Scientist: This site sets greasy isoleucines among charged glutamate, lysine and aspartate side chains, so a binder has to cover hydrocarbon without stranding charges away from water. The target is an archaeal 4Fe-4S domain-containing protein, and the binder is an 80-residue helical minibinder.

Target: MAIAAKTAPKAKGEDSVEIAVVDNKDKDKVAKVMHEIGAITKDERWHRDAVNVEQADFILLLGIKRSDVLGANCGACGFPTCEKMLSARSKDTTFPGPFCAFKLIDLGIAAGSAAKTASILNLDNRIMFRVGVAAKQLNLINADYILGIPVSATEKNPFFDRTKELYEQHLDQS

Starting binder: MSFSFRRAAIALLSLIRKFSKNEEEFEELLYLLRKAAKKAESSDDEEAKKLLKDFVRELRKRFGKRFSDEEFKKAIKRIQ

Predicted structure:
């Protein structure tokens, strides 16, 4: 997953996507923050997503910094120059924008590559921005726009779990 | 532009997490934030803004020097 995110196609081949793996107590802290947000907003979707985090084995975090720009002054972000985009400030937004459009696209491609890799390995996963919001509050990744992918196996290890059960059943019959 | 009490409340949660000195102060402020946000949800936009601005003013009183004038002005501006 992390390698797939790092090797995903990027504009100009520049790698500015930040990546972190979160498990154990830090994963539980993410879920706790998401429940806190659900409680203050009365938005059930935060609690639903927090339950998914609680059930996950780990979270892959992916993000970009607001300072990450191509520097091409291409206008794709809606500002005529990168300097004007960087000097602008968003109001009343989830993440502190604006952001370079191509860096956001790079982030989306990296997240998609990671999710596809997890799906190929038969791992349940979902890309979530609410996980990113909680991770930002916990400073779990050095980024300003953050997506999170909680990942769980349908079973911890179906080959080992099934083999152990079958092996134990045969021992009982000897 | 339309005001979102939910996004403002999430930003205020981040503030109390950042500036609380310990878990006890954080939990007390979280309780107060939850109450203010609940009232703001059932209020019109102007009353909701007032409720959340009043919470920020309460944070300034409790945090004192921990909460700079720049941070206070930034928090108020975000609610407007």
């Amino acid at each position: 997953m992390a390698i797939a995110a790092k090797t995903a196609p990027k504009a100009k081949g520049e790698d500015s996507v930040e990546i972190a793996v979160v498990d154990n107590k830090d994963k539980d802290k993410v879920a706790k923050v998401m429940h806190e947000i659900g409680a203050i907003t009365k938005d059930e979707r935060w609690h639903r997503d927090a339950v998914n985090v609680e059930q996950a084995d780990f979270i892959l975090l992916l993000g970009i910094k607001r300072s990450d720009v191509l520097g091409a002054n291409c206008g794709a972000c809606g500002f005529p120059t990168c300097e004007k985009m960087l000097s602008a400030r968003s109001k009343d937004t989830t993440f502190p924008g604006p952001f370079c459009a191509f860096k956001l696209i790079d982030l989306g491609i990296a997240a998609g590559s990671a999710a596809k890799t997890a799906s190929i390995l038969n791992l349940d996963n979902r890309i979530m921005f609410r996980v990113g919001v909680a991770a930002k509050q916990l400073n779990l990744i050095n980024a300003d726009y953050i997506l999170g992918i909680p990942v769980s196996a349908t079973e911890k290890n179906p080959f080992f779990d099934r083999t152990k059960e079958l092996y134990e059943q045969h021992l009982d019959q000897s | 532009m339309s005001f979102s009490f939910r996004r403002a409340a999430i930003a205020l949660l981040s503030l109390i997490r950042k500036f609380s000195k310990n878990e006890e102060e954080f939990e007390e402020l979280l309780y107060l934030l939850r109450k203010a946000a609940k009232k703001a949800e059932s209020s019109d936009d102007e009353e909701a803004k007032k409720l959340l601005k009043d919470f920020v003013r309460e944070l300034r009183k409790r945090f004192g020097k921990r909460f700079s004038d720049e941070e206070f002005k930034k928090a108020i501006k975000r609610i407007q």

How does it sit?

Colleague: Its first two helices lie against the target helix carrying Glu36, Ile37 and Ile40, and it also reaches the target's Gln137 and the loop around Asp92. All structures and outcomes here are computer predictions, based on how a model rates the interface, and none is measured.

Scientist: Take R17K. Binder Arg17, in helix 1, rests on target Val33, forms a salt bridge with Glu36 and hydrogen-bonds to Gln137. What happens?

Colleague: The variant is expected to be a much weaker binder than the start, and it has no reliable pose. Lysine keeps the charge, but probably cannot span Glu36 and Gln137 as arginine's broad guanidinium group does.

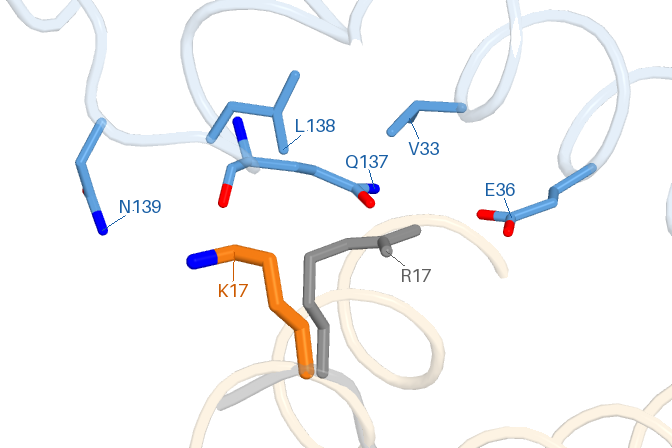
R17K overlaid on the earlier pose near target Val33, Glu36 and Gln137, with the old side chain gray, the new one orange and target residues blue. In every panel, a dashed line is a polar contact in that particular model; the text goes by what most predictions agree on, which may be fewer bonds.

Scientist: What about E27R? Binder Glu27, in helix 2, lies near the like charge of target Glu36.

Colleague: That is expected to reduce affinity. Arg27 ends up near target Lys32, so reversing the charge seems to trade one repulsion for another.

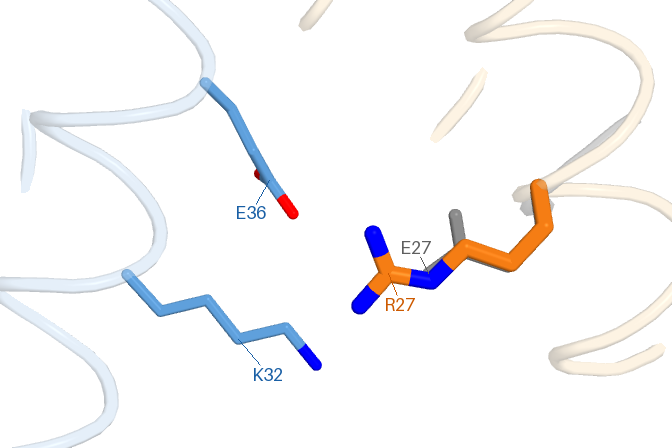
E27R with target Lys32 and Glu36.

Scientist: And L30R, where the binder's helix 2 leucine leans on target Glu36?

Colleague: Affinity is expected to stay about the same, so the start remains the running best. Arg30 still leans on Glu36 but makes no salt bridge. Its hydrocarbon stem may simply stand in for leucine.

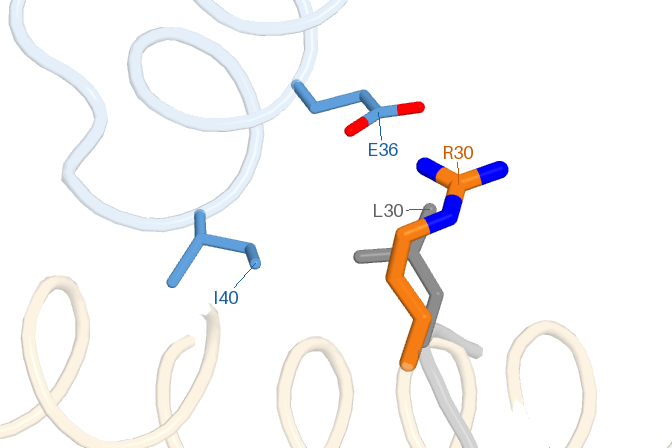
L30R with target Glu36 and Ile40.

Scientist: How does F26H+R34M fare? In binder helix 2, Phe26 lies against target Glu36, while Arg34 only grazes Ala39 and Ile40.

Colleague: It is expected to be a weaker binder. Met34 settles against target Glu36, Ala39 and Ile40, but His26 hardly reaches Glu36, and binder Arg17 loses its hold on Val33 and its hydrogen bond to Gln137. Either change could be responsible.

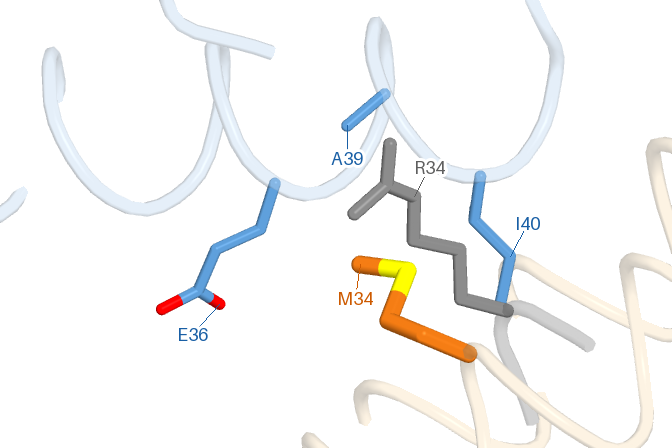
R34M with target Glu36, Ala39 and Ile40.

Scientist: Suppose only that ring on target Glu36 is replaced, with F26Q.

Colleague: This is expected to reduce affinity. Gln26 has no lasting target contact, and binder Arg17 again leaves Val33. The phenyl ring may both cover Glu36 and brace neighboring side chains.

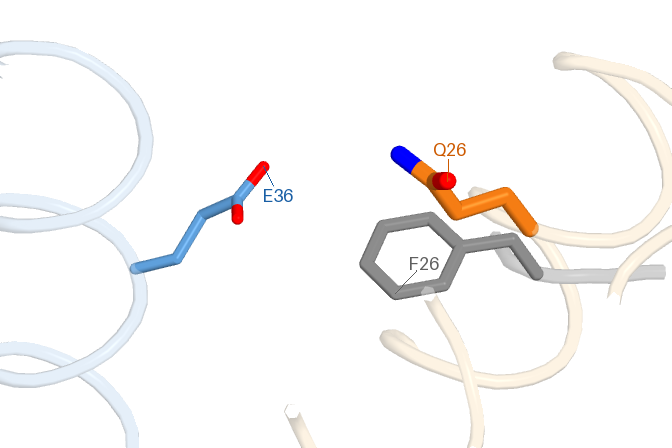
F26Q with target Glu36.

Scientist: What of E23M? Binder Glu23, early in helix 2, forms a salt bridge with target Lys32.

Colleague: A far weaker binder is expected, with no dependable pose. Methionine cannot pair with lysine, and losing an acid near the helix's N-terminus may also unsettle the binder itself.

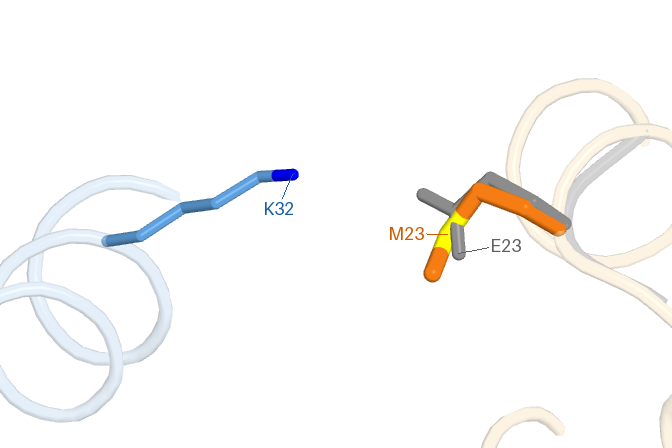
E23M overlaid on the earlier pose, with target Lys32.

Scientist: Consider S14A+K50R. Binder Ser14, in helix 1, touches target Gln137, and Lys50, in helix 3, has no regular target contact.

Colleague: Expected affinity is essentially unchanged, and neither change is kept. Ala14 still touches Gln137 and Arg50 stays off the target, which suggests the serine hydroxyl is dispensable.

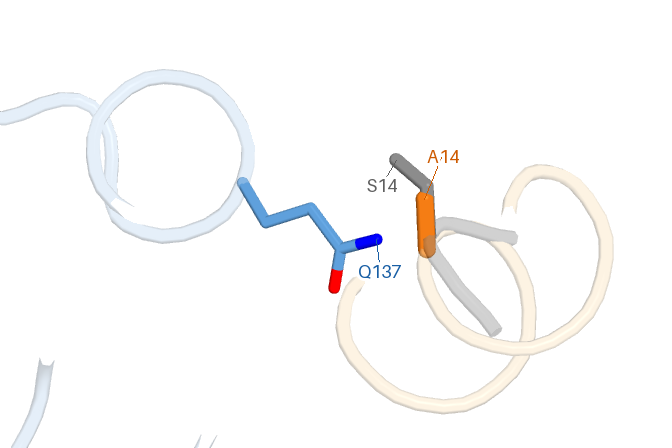
S14A with target Gln137.

Scientist: What does R34V do, at the binder arginine that skims target Ala39 and Ile40?

Colleague: It is expected to enhance affinity greatly, and it becomes the running best. Val34 also only skims those residues. Elsewhere, binder Met1 now lies on target Thr41 and Lys42, while binder Arg7 loses its salt bridge to Asp92. The local contacts don't explain the gain, though removing a long, charged side chain beside a nonpolar patch may let the helices seat better.

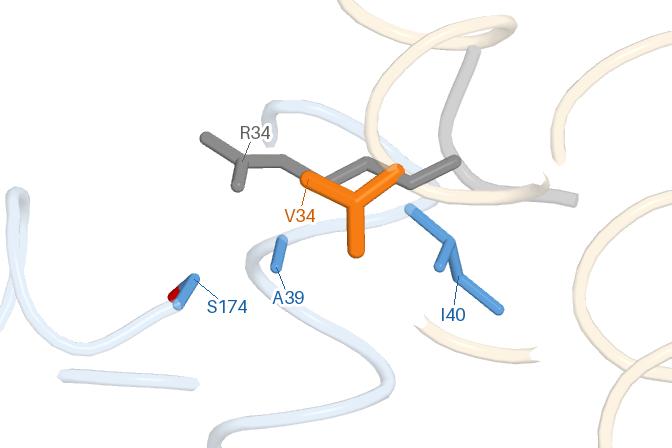
R34V with target Ala39, Ile40 and Ser174.

Scientist: With Val34 in place, what about Y31A? Binder Tyr31, in helix 2, makes no persistent target contact.

Colleague: The variant is expected to be a much weaker binder. Ala31 stays off the target too, and binder Met1 slips from Lys42 as Arg7 regains its salt bridge. Those shifts hardly account for the loss, so the tyrosine may support the binder's own structure.

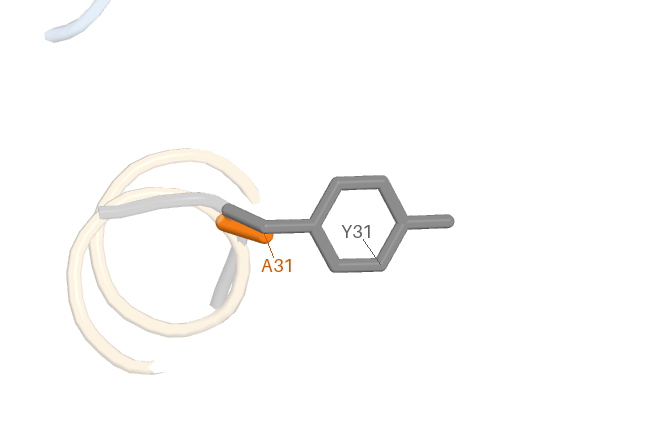
Y31A, with no target residue near enough to be drawn.

Scientist: And M1F+A37T? The binder's terminal Met1 covers target Thr41 and Lys42, and its Ala37, in helix 2, meets Ile40 and Lys42.

Colleague: Together they are expected to reduce affinity. Phe1 keeps the same partners, while Thr37 hydrogen-bonds to the backbone of target Ile40 but leaves Lys42. Branched threonine may suit this close-fitting helical position poorly, although the changes can't be separated.

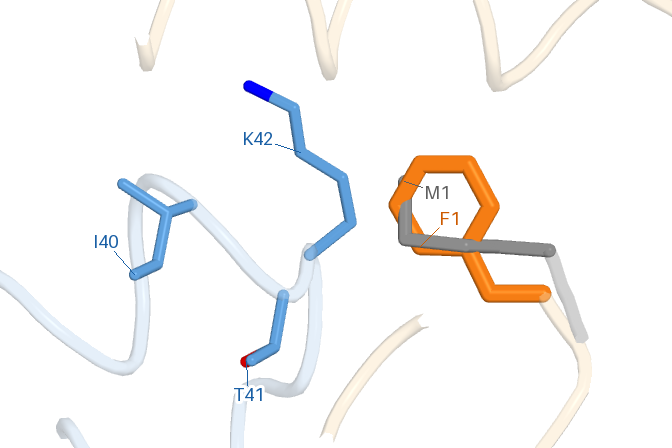
M1F with target Ile40, Thr41 and Lys42.

Scientist: How about M1S+R6Y? Binder Met1 lies on target Thr41 and Lys42, and Arg6, in helix 1, touches Thr41 and hydrogen-bonds to its backbone.

Colleague: A much weaker binder is expected. Ser1 loses touch with the target. Tyr6 hydrogen-bonds to target Asp43 and Trp46, but gives up the bond to Thr41's backbone. The new bonds apparently don't repay what the two changes cost.

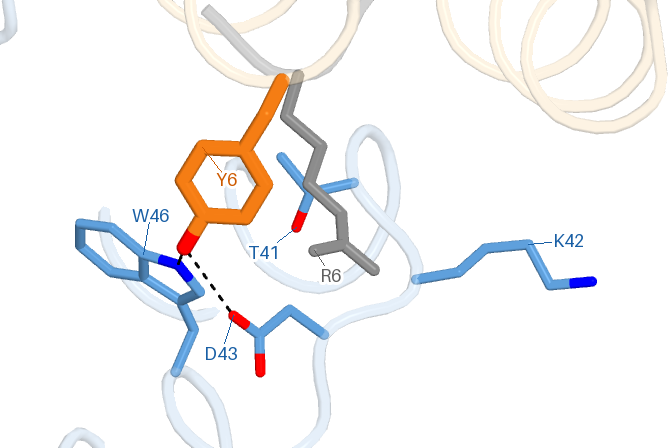
R6Y with target Thr41, Lys42, Asp43 and Trp46.

Scientist: Take A9L+L13F, both in binder helix 1. Ala9 sits against target Ile40, and Leu13 nestles among Glu36, Ile37, Ile40 and Gln137.

Colleague: These are expected to reduce affinity sharply, and no trustworthy pose emerges. Two larger side chains probably overfill the space around Ile40, though one alone might be to blame.

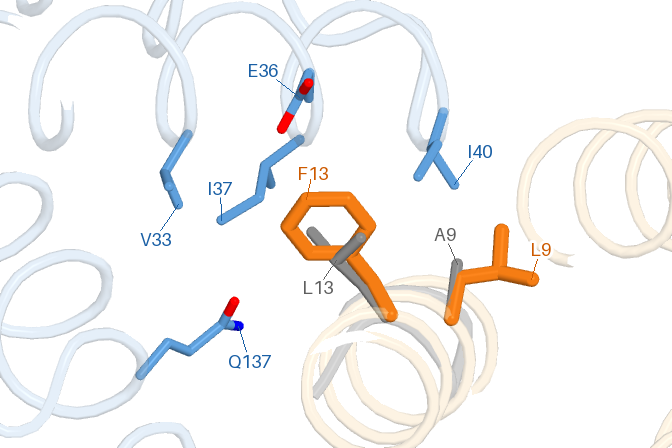
A9L+L13F with target Val33, Glu36, Ile37, Ile40 and Gln137.

Scientist: What about R6E+L13A, replacing the binder arginine on target Thr41 and that same nestled leucine?

Colleague: This variant is expected to be a far weaker binder, and its placement is uncertain. Glutamate cannot donate arginine's hydrogen bond to the target backbone, and alanine would cover less of the isoleucines. Both could contribute.

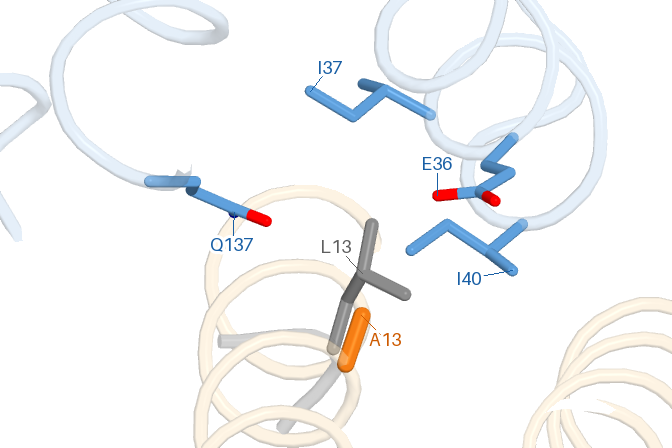
L13A overlaid on the earlier pose, with target Glu36, Ile37, Ile40 and Gln137.

Scientist: And R7H+L30F? Binder Arg7, in helix 1, touches target Asp92 and hydrogen-bonds to its backbone, while Leu30 rests on Glu36.

Colleague: The variant is expected to be a stronger binder, so both changes join Val34 in the running best. His7 lies on target Thr93, and Phe30 reaches Ile40 as well as Glu36. Binder Ile10, Ala11 and Lys77 pick up target Thr94, Asp92 and the Lys91 backbone, respectively. Wider cover of Ile40 and a closer fit to the loop may each help, but neither change is isolated.

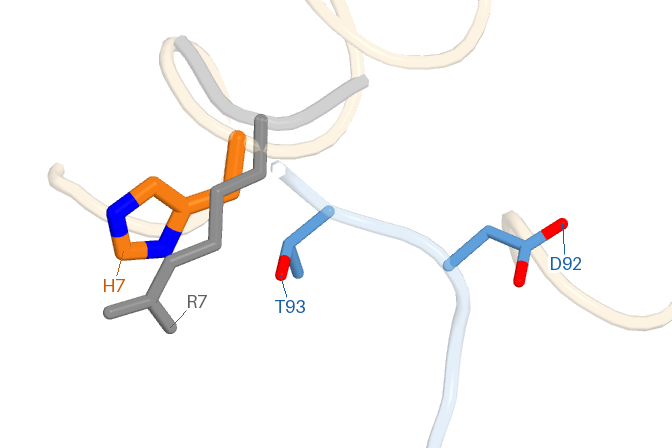
R7H with target Asp92 and Thr93.

Scientist: From there, what does F26A do to the binder ring lying on target Glu36?

Colleague: It is expected to reduce affinity greatly. Ala26 makes no stable target contact, and farther away, binder Met1 leaves Thr41 and Lys42 while Ile10 leaves Thr94. Along with the histidine and glutamine variants, this suggests a large nonpolar ring here steadies the whole pose.

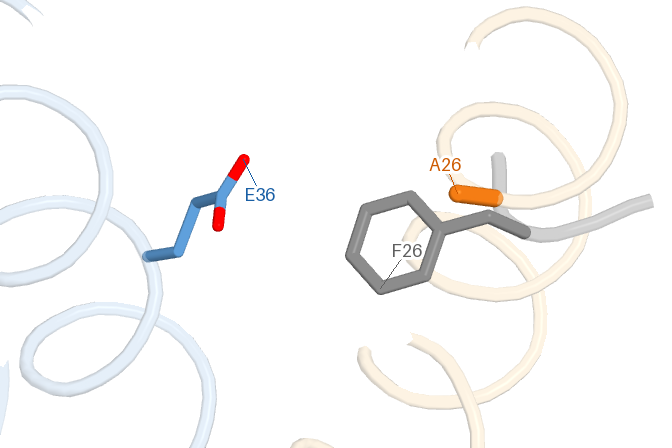
F26A with target Glu36.

Scientist: And L13A by itself? Binder Leu13 now contacts target Glu36, Ile37 and Ile40.

Colleague: Here a much weaker binder is expected. Ala13 merely brushes target Ile40 and Gln137, probably leaving a hollow in the middle of the interface. Shrinking this side chain is costly even with binder Arg6 intact.

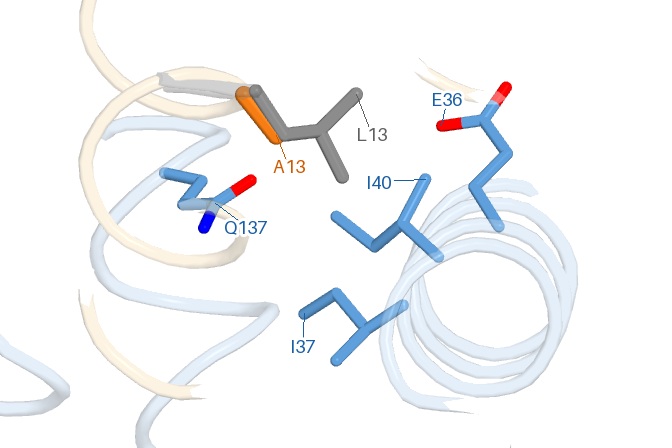
L13A with target Glu36, Ile37, Ile40 and Gln137.

Scientist: What happens with E41M? Binder Glu41, in helix 2, lies against target Lys42.

Colleague: The change is expected to reduce affinity steeply. Met41 still touches Lys42, and binder His7 gains hydrogen bonds to the Asp92 loop, but binder Arg6 loses its bond to Thr41 and Met1 leaves Lys42. The negative charge may help position this end of the binder beside the lysine.

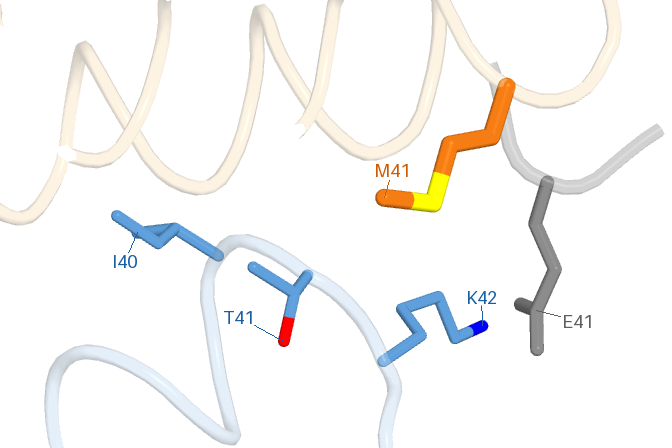
E41M with target Ile40, Thr41 and Lys42.

Scientist: How does A37G+Q80N fare? Binder Ala37 sits on target Ile40, and the C-terminal Gln80 makes only glancing contact with Lys91.

Colleague: It is expected to be a far weaker binder. Asn80 gains a backbone hydrogen bond with target Lys91, but Gly37 loses Ile40, and binder Met1 comes off the target. Glycine removes a methyl group and tends to loosen helices, making it the likelier cause, though the pair leaves that open.

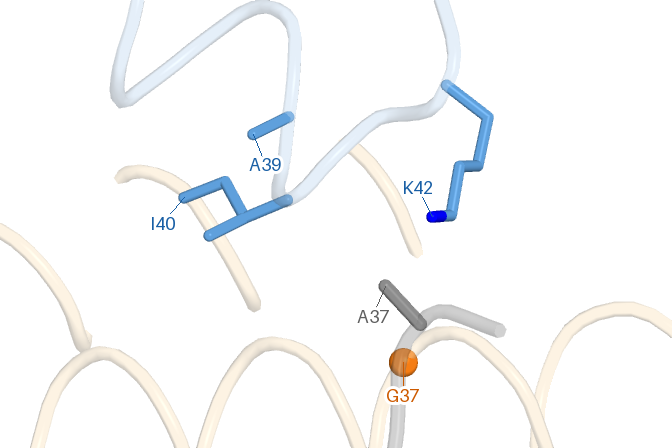
A37G with target Ala39, Ile40 and Lys42.

Scientist: Which design comes out best overall?

Colleague: The one carrying R7H+L30F+R34V. It is expected to be a much stronger binder than the start, and its interface is modelled with confidence.

Final binder: MSFSFRHAAIALLSLIRKFSKNEEEFEELFYLLVKAAKKAESSDDEEAKKLLKDFVRELRKRFGKRFSDEEFKKAIKRIQ

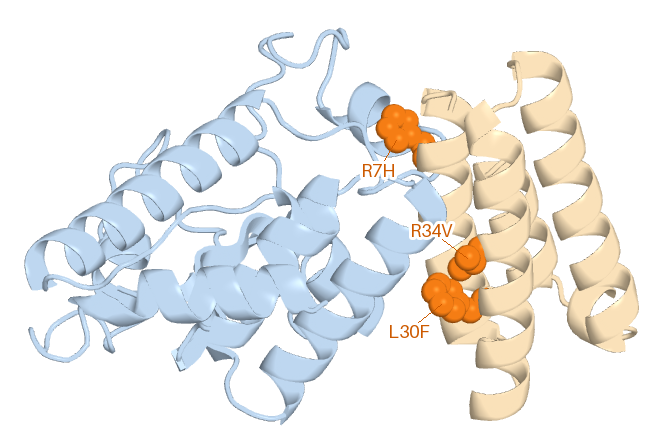
The final complex, with the target pale blue, the binder pale orange and side chains that differ from the start as orange spheres.

Scientist: So what does this target want from a binder?

Colleague: The predictions favor a fitted nonpolar cover over target Ile37, Ile40 and the stem of Glu36. On the binder, that means leucine at 13 and phenylalanine at 26, surrounded by Ile10, Leu33 and small alanines at 9 and 37. Valine is favored over arginine at 34, and Phe30 and His7 are favored as a pair.

Around that cover, they favor specific polar partners: binder Arg17 linking target Glu36 and Gln137, Arg6 bonding to the Thr41 backbone, and Glu41 beside Lys42. Binder Glu23 and Tyr31 also look worth keeping, although neither has a steady target contact in the final model.

They disfavor shrinking binder positions 13 or 26, enlarging 9 and 13 together, putting lysine at 17 or arginine at 27, and replacing the acids at 23 or 41 with methionine. Added hydrogen bonds are no guarantee either, since several variants gain them while predicted affinity falls.